Interviewer: A phenylalanine on a loop lies amid this site on RhaS, the L-rhamnose operon regulatory protein, with acidic side chains nearby. The binder is a nanobody, and numbering is sequential along each chain.

The target is: MKYRELKPTIALEPYIHSFWELKGDETDSQWERNFPDGCPGLVINLGNECITDNGVLRMDFGKTYAVGTMTSFKDSFIEEGTHLFGVCLKPASFSNFYSFAALNELTGKTVQFEKSNSFSIEKLIRNPADYLNSFFVNRLQTTHNGLLQSVIADIHRSNGQLSIDHLAKRNFVTVRWLERNFKTYIGITPKAYSNIVRFQNAFALIKSSSNEQSLLDIAFECGFYDHSHLANEIKRNTGVFPSQL

The starting nanobody is: EVQLVESGGGLVQPGGSLRLSCAASGFTFGRYNMSWVRQAPGKGLEWVATIGSRGDDAYYVDSVKGRFTISRDNAKKSLYLQMNSLRAEDTAVYYCARASGWTPLGEGEPYFKHRGQGTLVTVSS

Backbone model:
């Protein structure tokens, strides 16, 4: 399996984390697991039909899909002839490129886009980076939501450990405002987003600190109540217990 | 072992038509997208067209769009390219390839690793 990332042009950097490509080779015949990251995405299938969403969805050749914010892990089957190209959007950036009533309608789902929202296969294969940059620059609607971005930044700076009340007070907004804006523009609650950020921090420590930190130490450092709380959150997001990592 | 055998090339006058065929064996043909690629004298490989595994979606390079039609018959494990309104710039060796997608890297193991020996199409008066 070959995976690589491409940086978007400078104009897109506030809205797009990366373009990415995944290609299966002759050694591939396995499920690959993706963990929640709080970000929506887009995927186009450039290869054979690809089974994803834990076996529930088949992505067809030449079709573009919107990937809503994940609430748990998702498995995709990777094999020879698999070829996916995708876009990892930053949190709250979906509405800068696509008109949509509320992003929570996509939460946990992968849905096929209609042709008007889809990538052009012919243009994509000629020069993917130039095409994707042009595609998104032409769609970009610069809506400024500085309060929402400030809250997202505070969640990341605190590794997901600040309470929702504290986030609201610190940013001079109400809890109701947070709930509405996260639902509309991120697709999950502020608490669920904070929990994903806390999970990612704990997961990174588990992976980097093998045998040097106890799981209890990691739980307290990341703001979990105890070892069991950490273990349950790892299992919910990854499908396995920390000892299986 | 993947085997792809192209046929149907030849000499044709500008504005003429030609139909290429490709016989496939050694793999489950109906599971794979299939492509035609070509190589003009002194040039690199150029993607021409790709058809989905079920035969209902097809995509073409702009220079052949509206003139060429890719098709497949999964029961016969065969791929076809109908070429109409041929031009001198269509002169090339045409290869049938098992599509593995496109890579923006363009380097390393060729995108068209599984291709046949090719069939020559010459468009000349």
């Amino acid at each position: 399996m070959k995976y690589r990332e491409l940086k978007p042009t400078i104009a897109l950097e506030p809205y797009i984390h990366s373009f990415w490509e995944l290609k299966g080779d002759e050694t591939d015949s396995q499920w690959e697991r993706n963990f929640p990251d709080g970000c929506p995405g887009l995927v186009i299938n450039l290869g054979n039909e690809c089974i994803t969403d834990n076996g529930v969805l088949r992505m067809d050749f030449g079709k573009t899909y919107a990937v809503g914010t994940m609430t748990s892990f998702k498995d995709s089957f990777i094999e020879e002839g698999t070829h996916l190209f995708g876009v990892c959007l930053k949190p709250a950036s979906f509405s800068n490129f696509y008109s949509f009533a509320a992003l929570n309608e996509l939460t946990g789902k992968t849905v096929q886009f209609e042709k008007s929202n889809s990538f052009s296969i012919e243009k994509l294969i000629r020069n993917p980076a130039d095409y994707l940059n042009s595609f998104f620059v032409n769609r970009l609607q610069t809506t400024h939501n500085g309060l929402l971005q400030s809250v997202i930044a505070d969640i990341h700076r605190s590794n997901g450990q600040l309470s929702i009340d504290h986030l609201a007070k610190r940013n001079f907004v109400t809890v109701r405002w947070l709930e509405r804006n996260f639902k509309t523009y991120i697709g999950i609650t502020p608490k669920a987003y904070s929990n994903i950020v806390r999970f990612q921090n704990a997961f990174a420590l588990i992976k980097s600190s093998s045998n040097e930190q106890s799981l209890l130490d990691i739980a307290f450092e990341c703001g979990f109540y105890d070892h069991s709380h950490l273990a349950n959150e790892i299992k919910r997001n990854t499908g396995v217990f920390p000892s299986q990592l | 072992e993947v085997q792809l055998v192209e046929s149907g090339g030849g000499l044709v006058q500008p504005g003429g038509s030609l139909r290429l065929s490709c016989a496939a064996s050694g793999f489950t043909f109906g599971r794979y997208n299939m492509s035609w690629v070509r190589q003009a004298p002194g040039k690199g490989l150029e993607w021409v067209a790709t058809i989905g595994s079920r035969g209902d979606d097809a995509y073409y390079v702009d220079s052949v769009k509206g003139r060429f039609t890719i098709s497949r018959d999964n029961a016969k494990k065969s791929l076809y390219l109908q070429m109409n309104s041929l031009r001198a710039e269509d002169t090339a060796v045409y290869y049938c390839a098992r599509a593995s997608g496109w890579t923006p890297l363009g380097e390393g193991e060729p995108y068209f690793k599984h291709r046949g020996q090719g069939t020559l199409v010459t468009v000349s008066s």

How do we judge its variants?

Designer: Each is made from, and compared with, the reference, meaning the best design so far. All structures and outcomes are model predictions, untested by experiment.

Interviewer: Is the variant with A99S and W102I, both in CDR3, a stronger or weaker binder than the start?

Designer: A stronger one, as predicted, so it becomes the reference. Binder W102 rests against target I125 and hydrogen-bonds through its backbone to target H83. Isoleucine keeps those contacts, reaches target F61 and pairs backbones with target L46, although binder T103 and L105 lose target E21 and R4. Binder position 99 only grazes target N48 either way. A smaller aliphatic side chain may fit this hydrophobic patch better, but neither mutation is isolated.

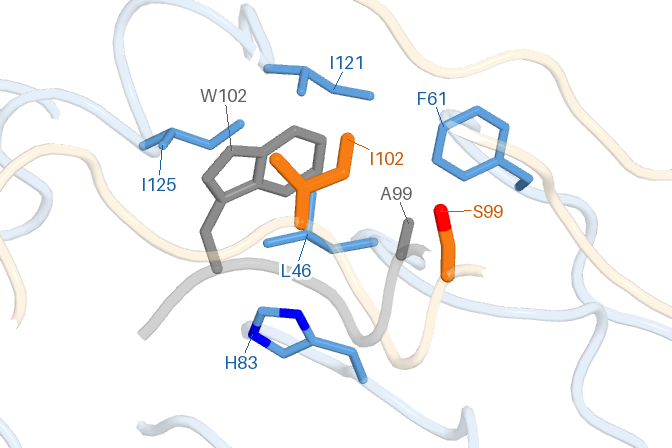
W102I and A99S, with old side chains gray, new ones orange, and target L46, F61, H83, I121 and I125 blue. Each close-up shows one of several predicted models, with close polar atoms joined by dashes; the text follows the consensus of the predictions, so the two can differ.

Interviewer: How does R54Y, in CDR2, bind compared with the reference?

Designer: More weakly, in the model. The arginine forms salt bridges with target E49 and D60, despite the like charge of target R58 nearby. Tyrosine merely brushes E49, so the lost charge pairing is the likely cost. Arginine stays.

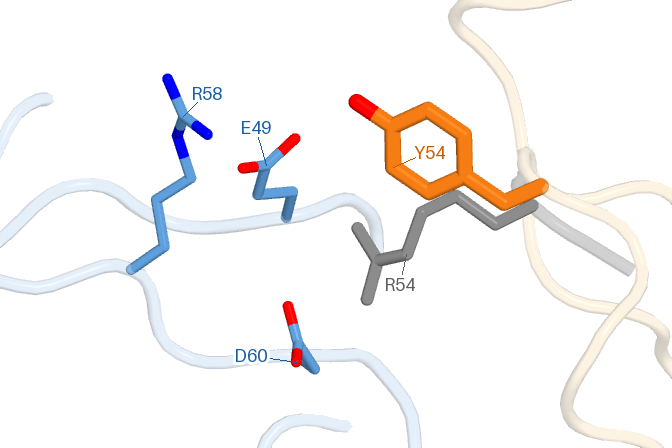
R54Y beside target E49, R58 and D60.

Interviewer: Do T50E in CDR2 and Y111F in CDR3 make a better or worse binder?

Designer: A worse one, by prediction, and neither is kept. Glutamate lies against target F61 as threonine does, which may put a charge in uncomfortably nonpolar surroundings. Binder Y111 touches target K23, whereas phenylalanine finds no lasting partner. Either mutation could be responsible.

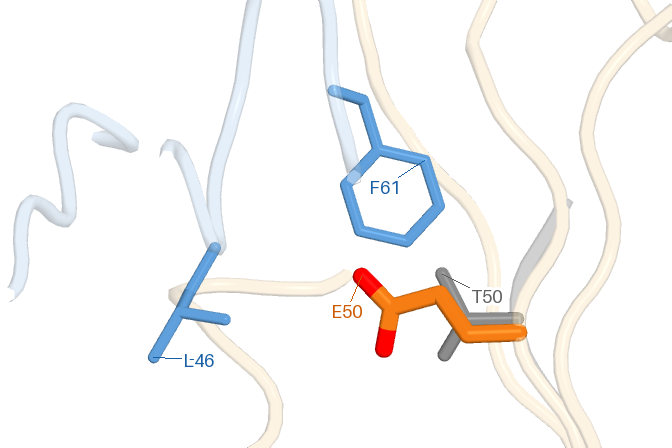
T50E with target L46 and F61.

Interviewer: Which describes D57N, in CDR2: stronger or weaker?

Designer: Stronger, as computed, and it is the new reference. The aspartate's salt bridge with target K63 gives way to a hydrogen bond from asparagine to the backbone of target F61. A neutral amide can donate that bond, and may also sit more easily near the acidic target D60.

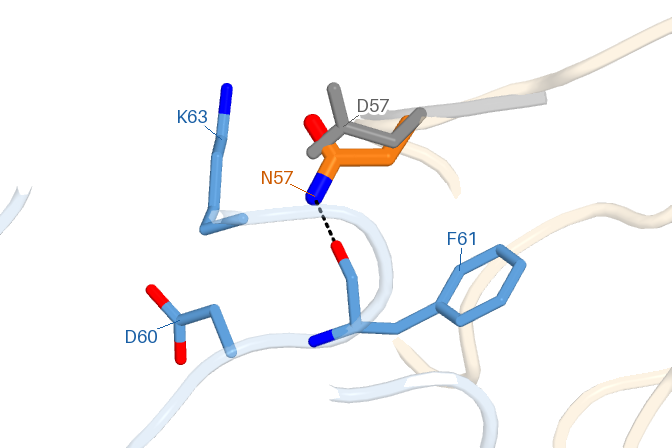
D57N near target D60, F61 and K63.

Interviewer: Describe the binding with R31N in CDR1 and S53Y in CDR2.

Designer: It is predicted to be far weaker, so the reference stands. Binder R31 forms a salt bridge with target E79 and a backbone hydrogen bond to target N48, while binder S53 skims target E49. The variant cannot be placed reliably on the target, so lost charge and crowding by tyrosine are only possible explanations.

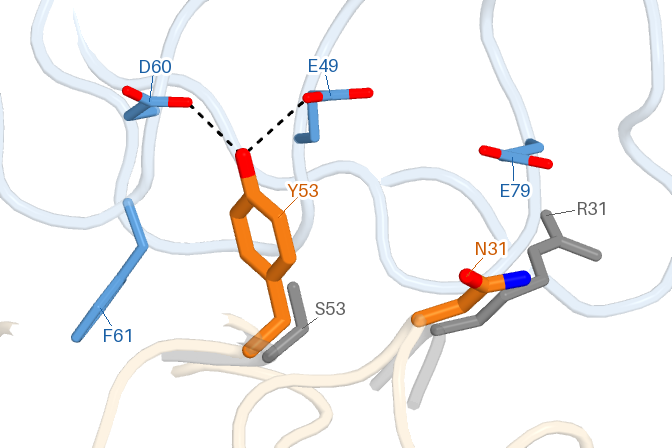
S53Y and R31N with target E49, D60, F61 and E79.

Interviewer: Does S100F, in CDR3, leave the binder better or worse?

Designer: Worse, according to the model, so serine stays. It lightly touches target K23, G81 and H83. Phenylalanine leans on target E80 and G81 and pairs backbones with target N48. Elsewhere, binder N33 loses its hydrogen bond to N48, and framework W47 and K65 lose target I125 and E122. The ring may gain its contacts by shifting the rest of the nanobody.

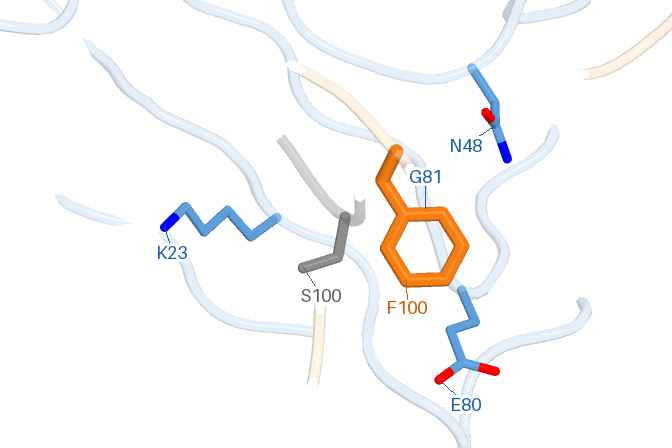
S100F among target K23, N48, E80 and G81.

Interviewer: Is the variant with N57T and the CDR3 mutation T103V stronger or weaker?

Designer: Far weaker, in the prediction, and it is set aside. Threonine at binder position 57 touches target F61 but lacks asparagine's hydrogen bond to its backbone. Binder T103 lies loosely among target E21, L46, H83, F85 and I125, while valine grazes only I125. Binder Y59 also loses its bond to the backbone of target G62. Polar groups may matter at either mutated position.

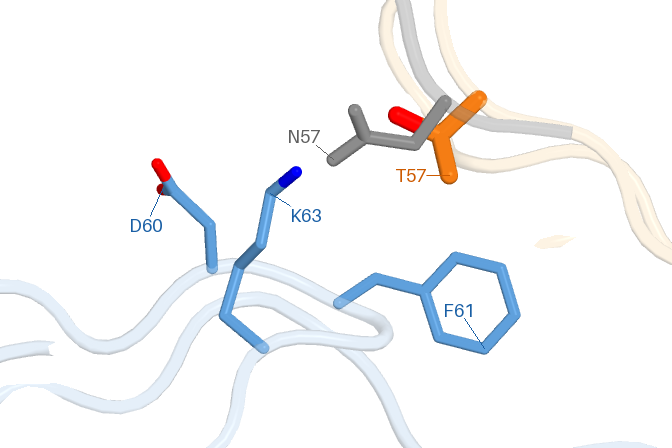
N57T beside target D60, F61 and K63.

Interviewer: How does binding compare with Y32N and N33F in CDR1?

Designer: It is expected to be much weaker, and neither is retained. Binder Y32 hardly meets target N48, but binder N33 hydrogen-bonds to the backbone of target G47, bonds through its own backbone to N48, and rests on target F61. No dependable arrangement emerges for the variant. Phenylalanine cannot make side-chain hydrogen bonds like asparagine's, which may contribute.

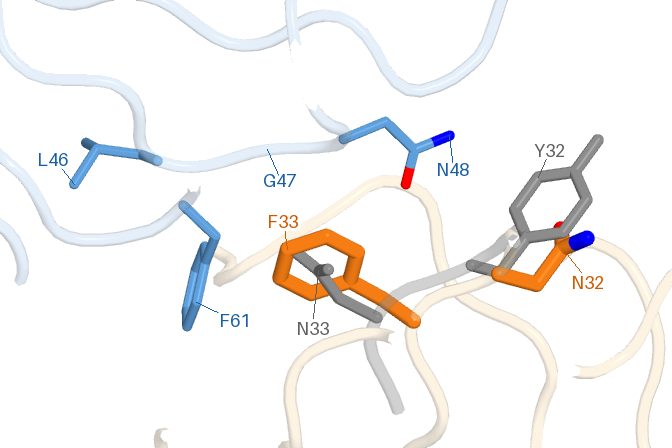
N33F and Y32N with target L46, G47, N48 and F61.

Interviewer: Would N33L with E109K, in CDR3, give a better or worse binder?

Designer: A far worse one, as modelled, leaving the reference unchanged. Leucine is close to asparagine in size but lacks the amide that bonds to target G47. Binder E109 has no consistent target contact in this reference. That casts suspicion on N33L, though the variant's position is uncertain and the charge reversal could also matter.

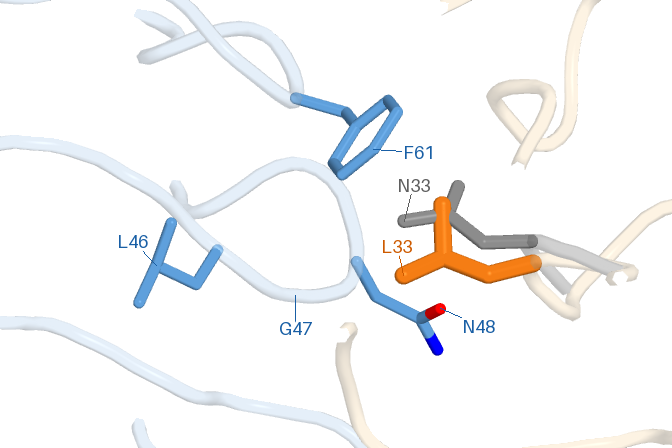
N33L near target L46, G47, N48 and F61.

Interviewer: Is R54I stronger or weaker than the reference?

Designer: Far weaker, by prediction, so arginine remains. Isoleucine cannot replace the salt bridges to target E49 and D60, and the model settles on no trustworthy complex. Together with R54Y, this suggests that the acidic pair favors a long, positive side chain.

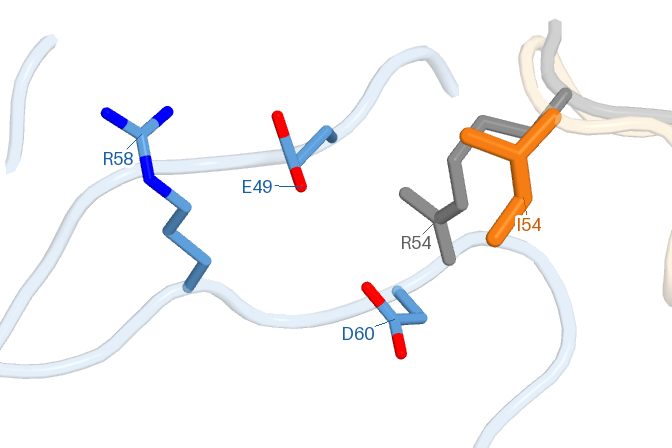
R54I with target E49, R58 and D60.

Interviewer: How does the variant with Y59R in CDR2 and I102L in CDR3 bind?

Designer: More tightly, as computed, and it becomes the reference. Like tyrosine, arginine lies along target F61, G62 and I121 and hydrogen-bonds to the G62 backbone, though it gives up target E122 and approaches the positive target K63. Leucine keeps target F61 and I125, exchanges I121 for L46, and shows a backbone hydrogen bond to target H83.

The surroundings adjust too. Binder N57 now rests against F61 without its hydrogen bond, framework V61 and D62 engage E122 in place of binder K65, and D62 loses a salt bridge with target R126. The hydrophobic fit may improve, but neither mutation can take sole credit.

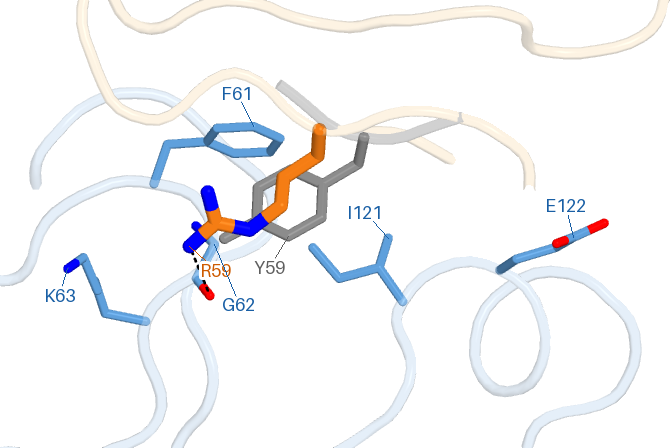
Y59R among target F61, G62, K63, I121 and E122.

Interviewer: Do N33Q and the CDR3 mutation R98E make it better or worse?

Designer: Far worse, in the model, and both are dropped. Glutamine keeps the amide but may carry it too far for target G47. Binder R98 forms a salt bridge with target E80, which glutamate would be expected to repel. Both reasons are inferences, since the variant has no reliable placement.

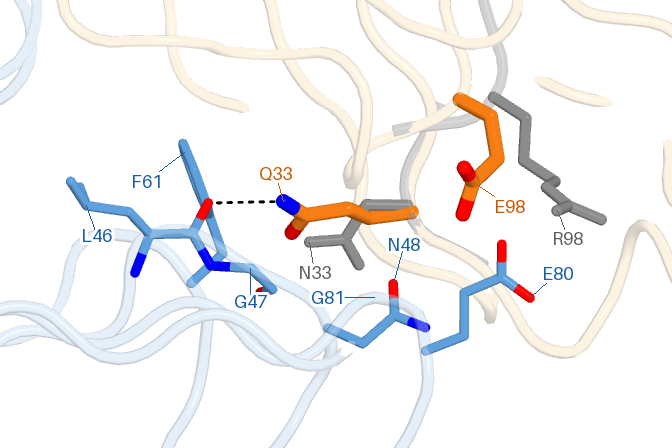
N33Q and R98E with target G47, N48, F61 and E80.

Interviewer: Which fits R31K: a stronger binder or a weaker one?

Designer: Neither; predicted binding is about equivalent, and the reference keeps arginine. Lysine preserves the salt bridge with target E79 but loses the backbone hydrogen bond to target N48, while binder T103 gains contact with target H83. Either positive side chain seems to serve.

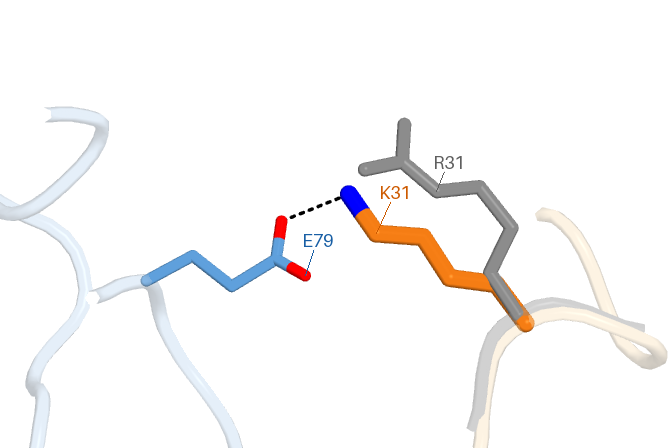
R31K beside target E79.

Interviewer: Describe how T50V with S53Q compares.

Designer: It is predicted to bind far more weakly, so neither carries forward. Valine meets target F61 as threonine does. Where serine only brushes target E49, glutamine presses against target N48 and E49 and hydrogen-bonds to the E49 backbone. The framework gains salt bridges with target E122 and R126, while binder N33, R59 and V61 lose packing against target N48, G62 and E122, respectively. These mixed changes do not explain so large a drop.

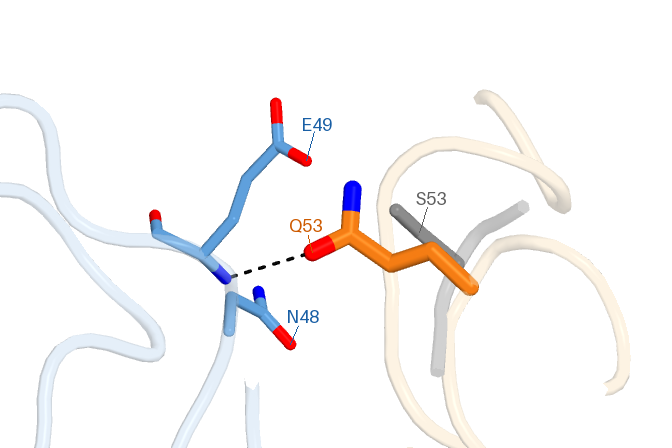
S53Q with target N48 and E49.

Interviewer: Is the binder better or worse with R59Y and, in CDR3, L105Q?

Designer: Worse, as computed, and the reference holds. Tyrosine keeps arginine's contacts with target F61, G62 and I121. Binder L105 nestles against the target strand residues K2, R4, E21, L22 and K23, whereas glutamine leaves them to pair backbones with target I125. Binder T103 also loses K23 and I125. A displaced CDR3 is a plausible cause, although L105Q is not isolated.

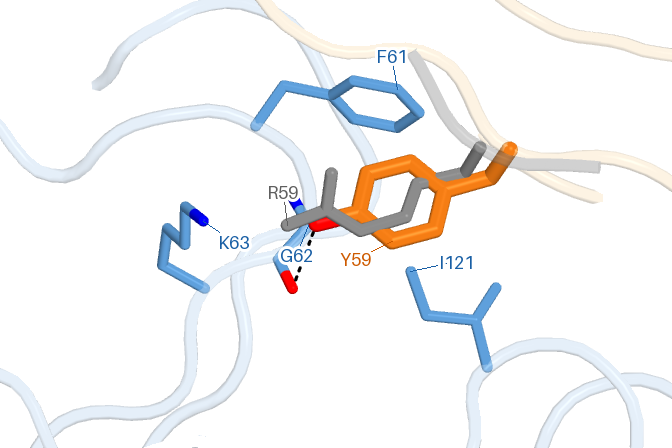
R59Y near target F61, G62, K63 and I121.

Interviewer: Is N33Y with L105D stronger or weaker?

Designer: Far weaker, by prediction, and neither is adopted. The bound arrangement is unresolved. Tyrosine may be too bulky for asparagine's place by target G47, N48 and F61, and aspartate is probably a poor substitute for leucine's nonpolar contact with the target strands.

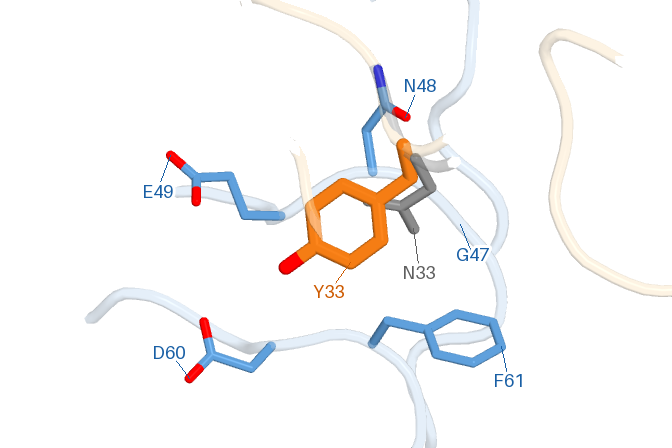
N33Y among target G47, N48, E49, D60 and F61.

Interviewer: Which design ranks best overall?

Designer: The one carrying D57N, Y59R, A99S and W102L relative to the start. It is predicted to bind far better than the starting nanobody, with a confidently modelled interface.

Its sequence is: EVQLVESGGGLVQPGGSLRLSCAASGFTFGRYNMSWVRQAPGKGLEWVATIGSRGDNARYVDSVKGRFTISRDNAKKSLYLQMNSLRAEDTAVYYCARSSGLTPLGEGEPYFKHRGQGTLVTVSS

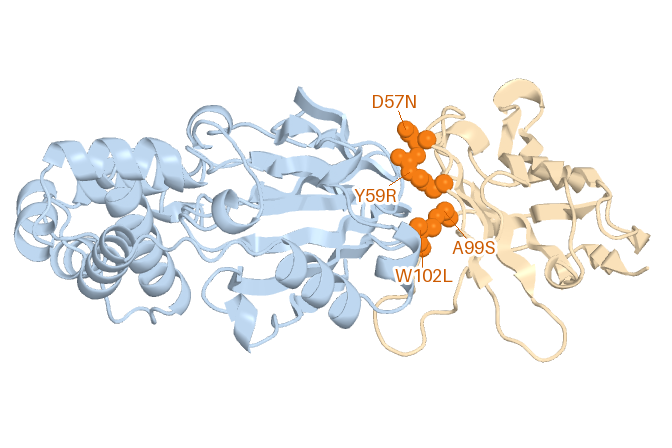
The whole final complex, with the target pale blue, the binder pale orange and side chains that differ from the start as orange spheres.

Interviewer: What does this target want from a binder?

Designer: The predictions favor a close fit around target F61, supplied by binder N33, T50, N57, R59 and L102. Position 57 does better with a neutral amide than with an acid. An aliphatic residue at 102, facing target L46 and I125, appears in improved variants, as does arginine at 59, though always with another mutation. Binder L105 covers the target strands, and framework W47 meets the target helix.

They also favor positive binder side chains opposite the target's acids: arginine at 54 for E49 and D60, arginine or lysine at 31 for E79, and probably arginine at 98 for E80.

They disfavor uncharged, hydrophobic replacements at binder position 54 and a bulky ring at 100. On the less certain evidence of paired mutations, they also disfavor replacing N33, T50 or T103, enlarging S53, or making L105 polar. Added bulk looks like a poor bargain when it disturbs the fit of binder N33 against the target's G47 and N48 loop.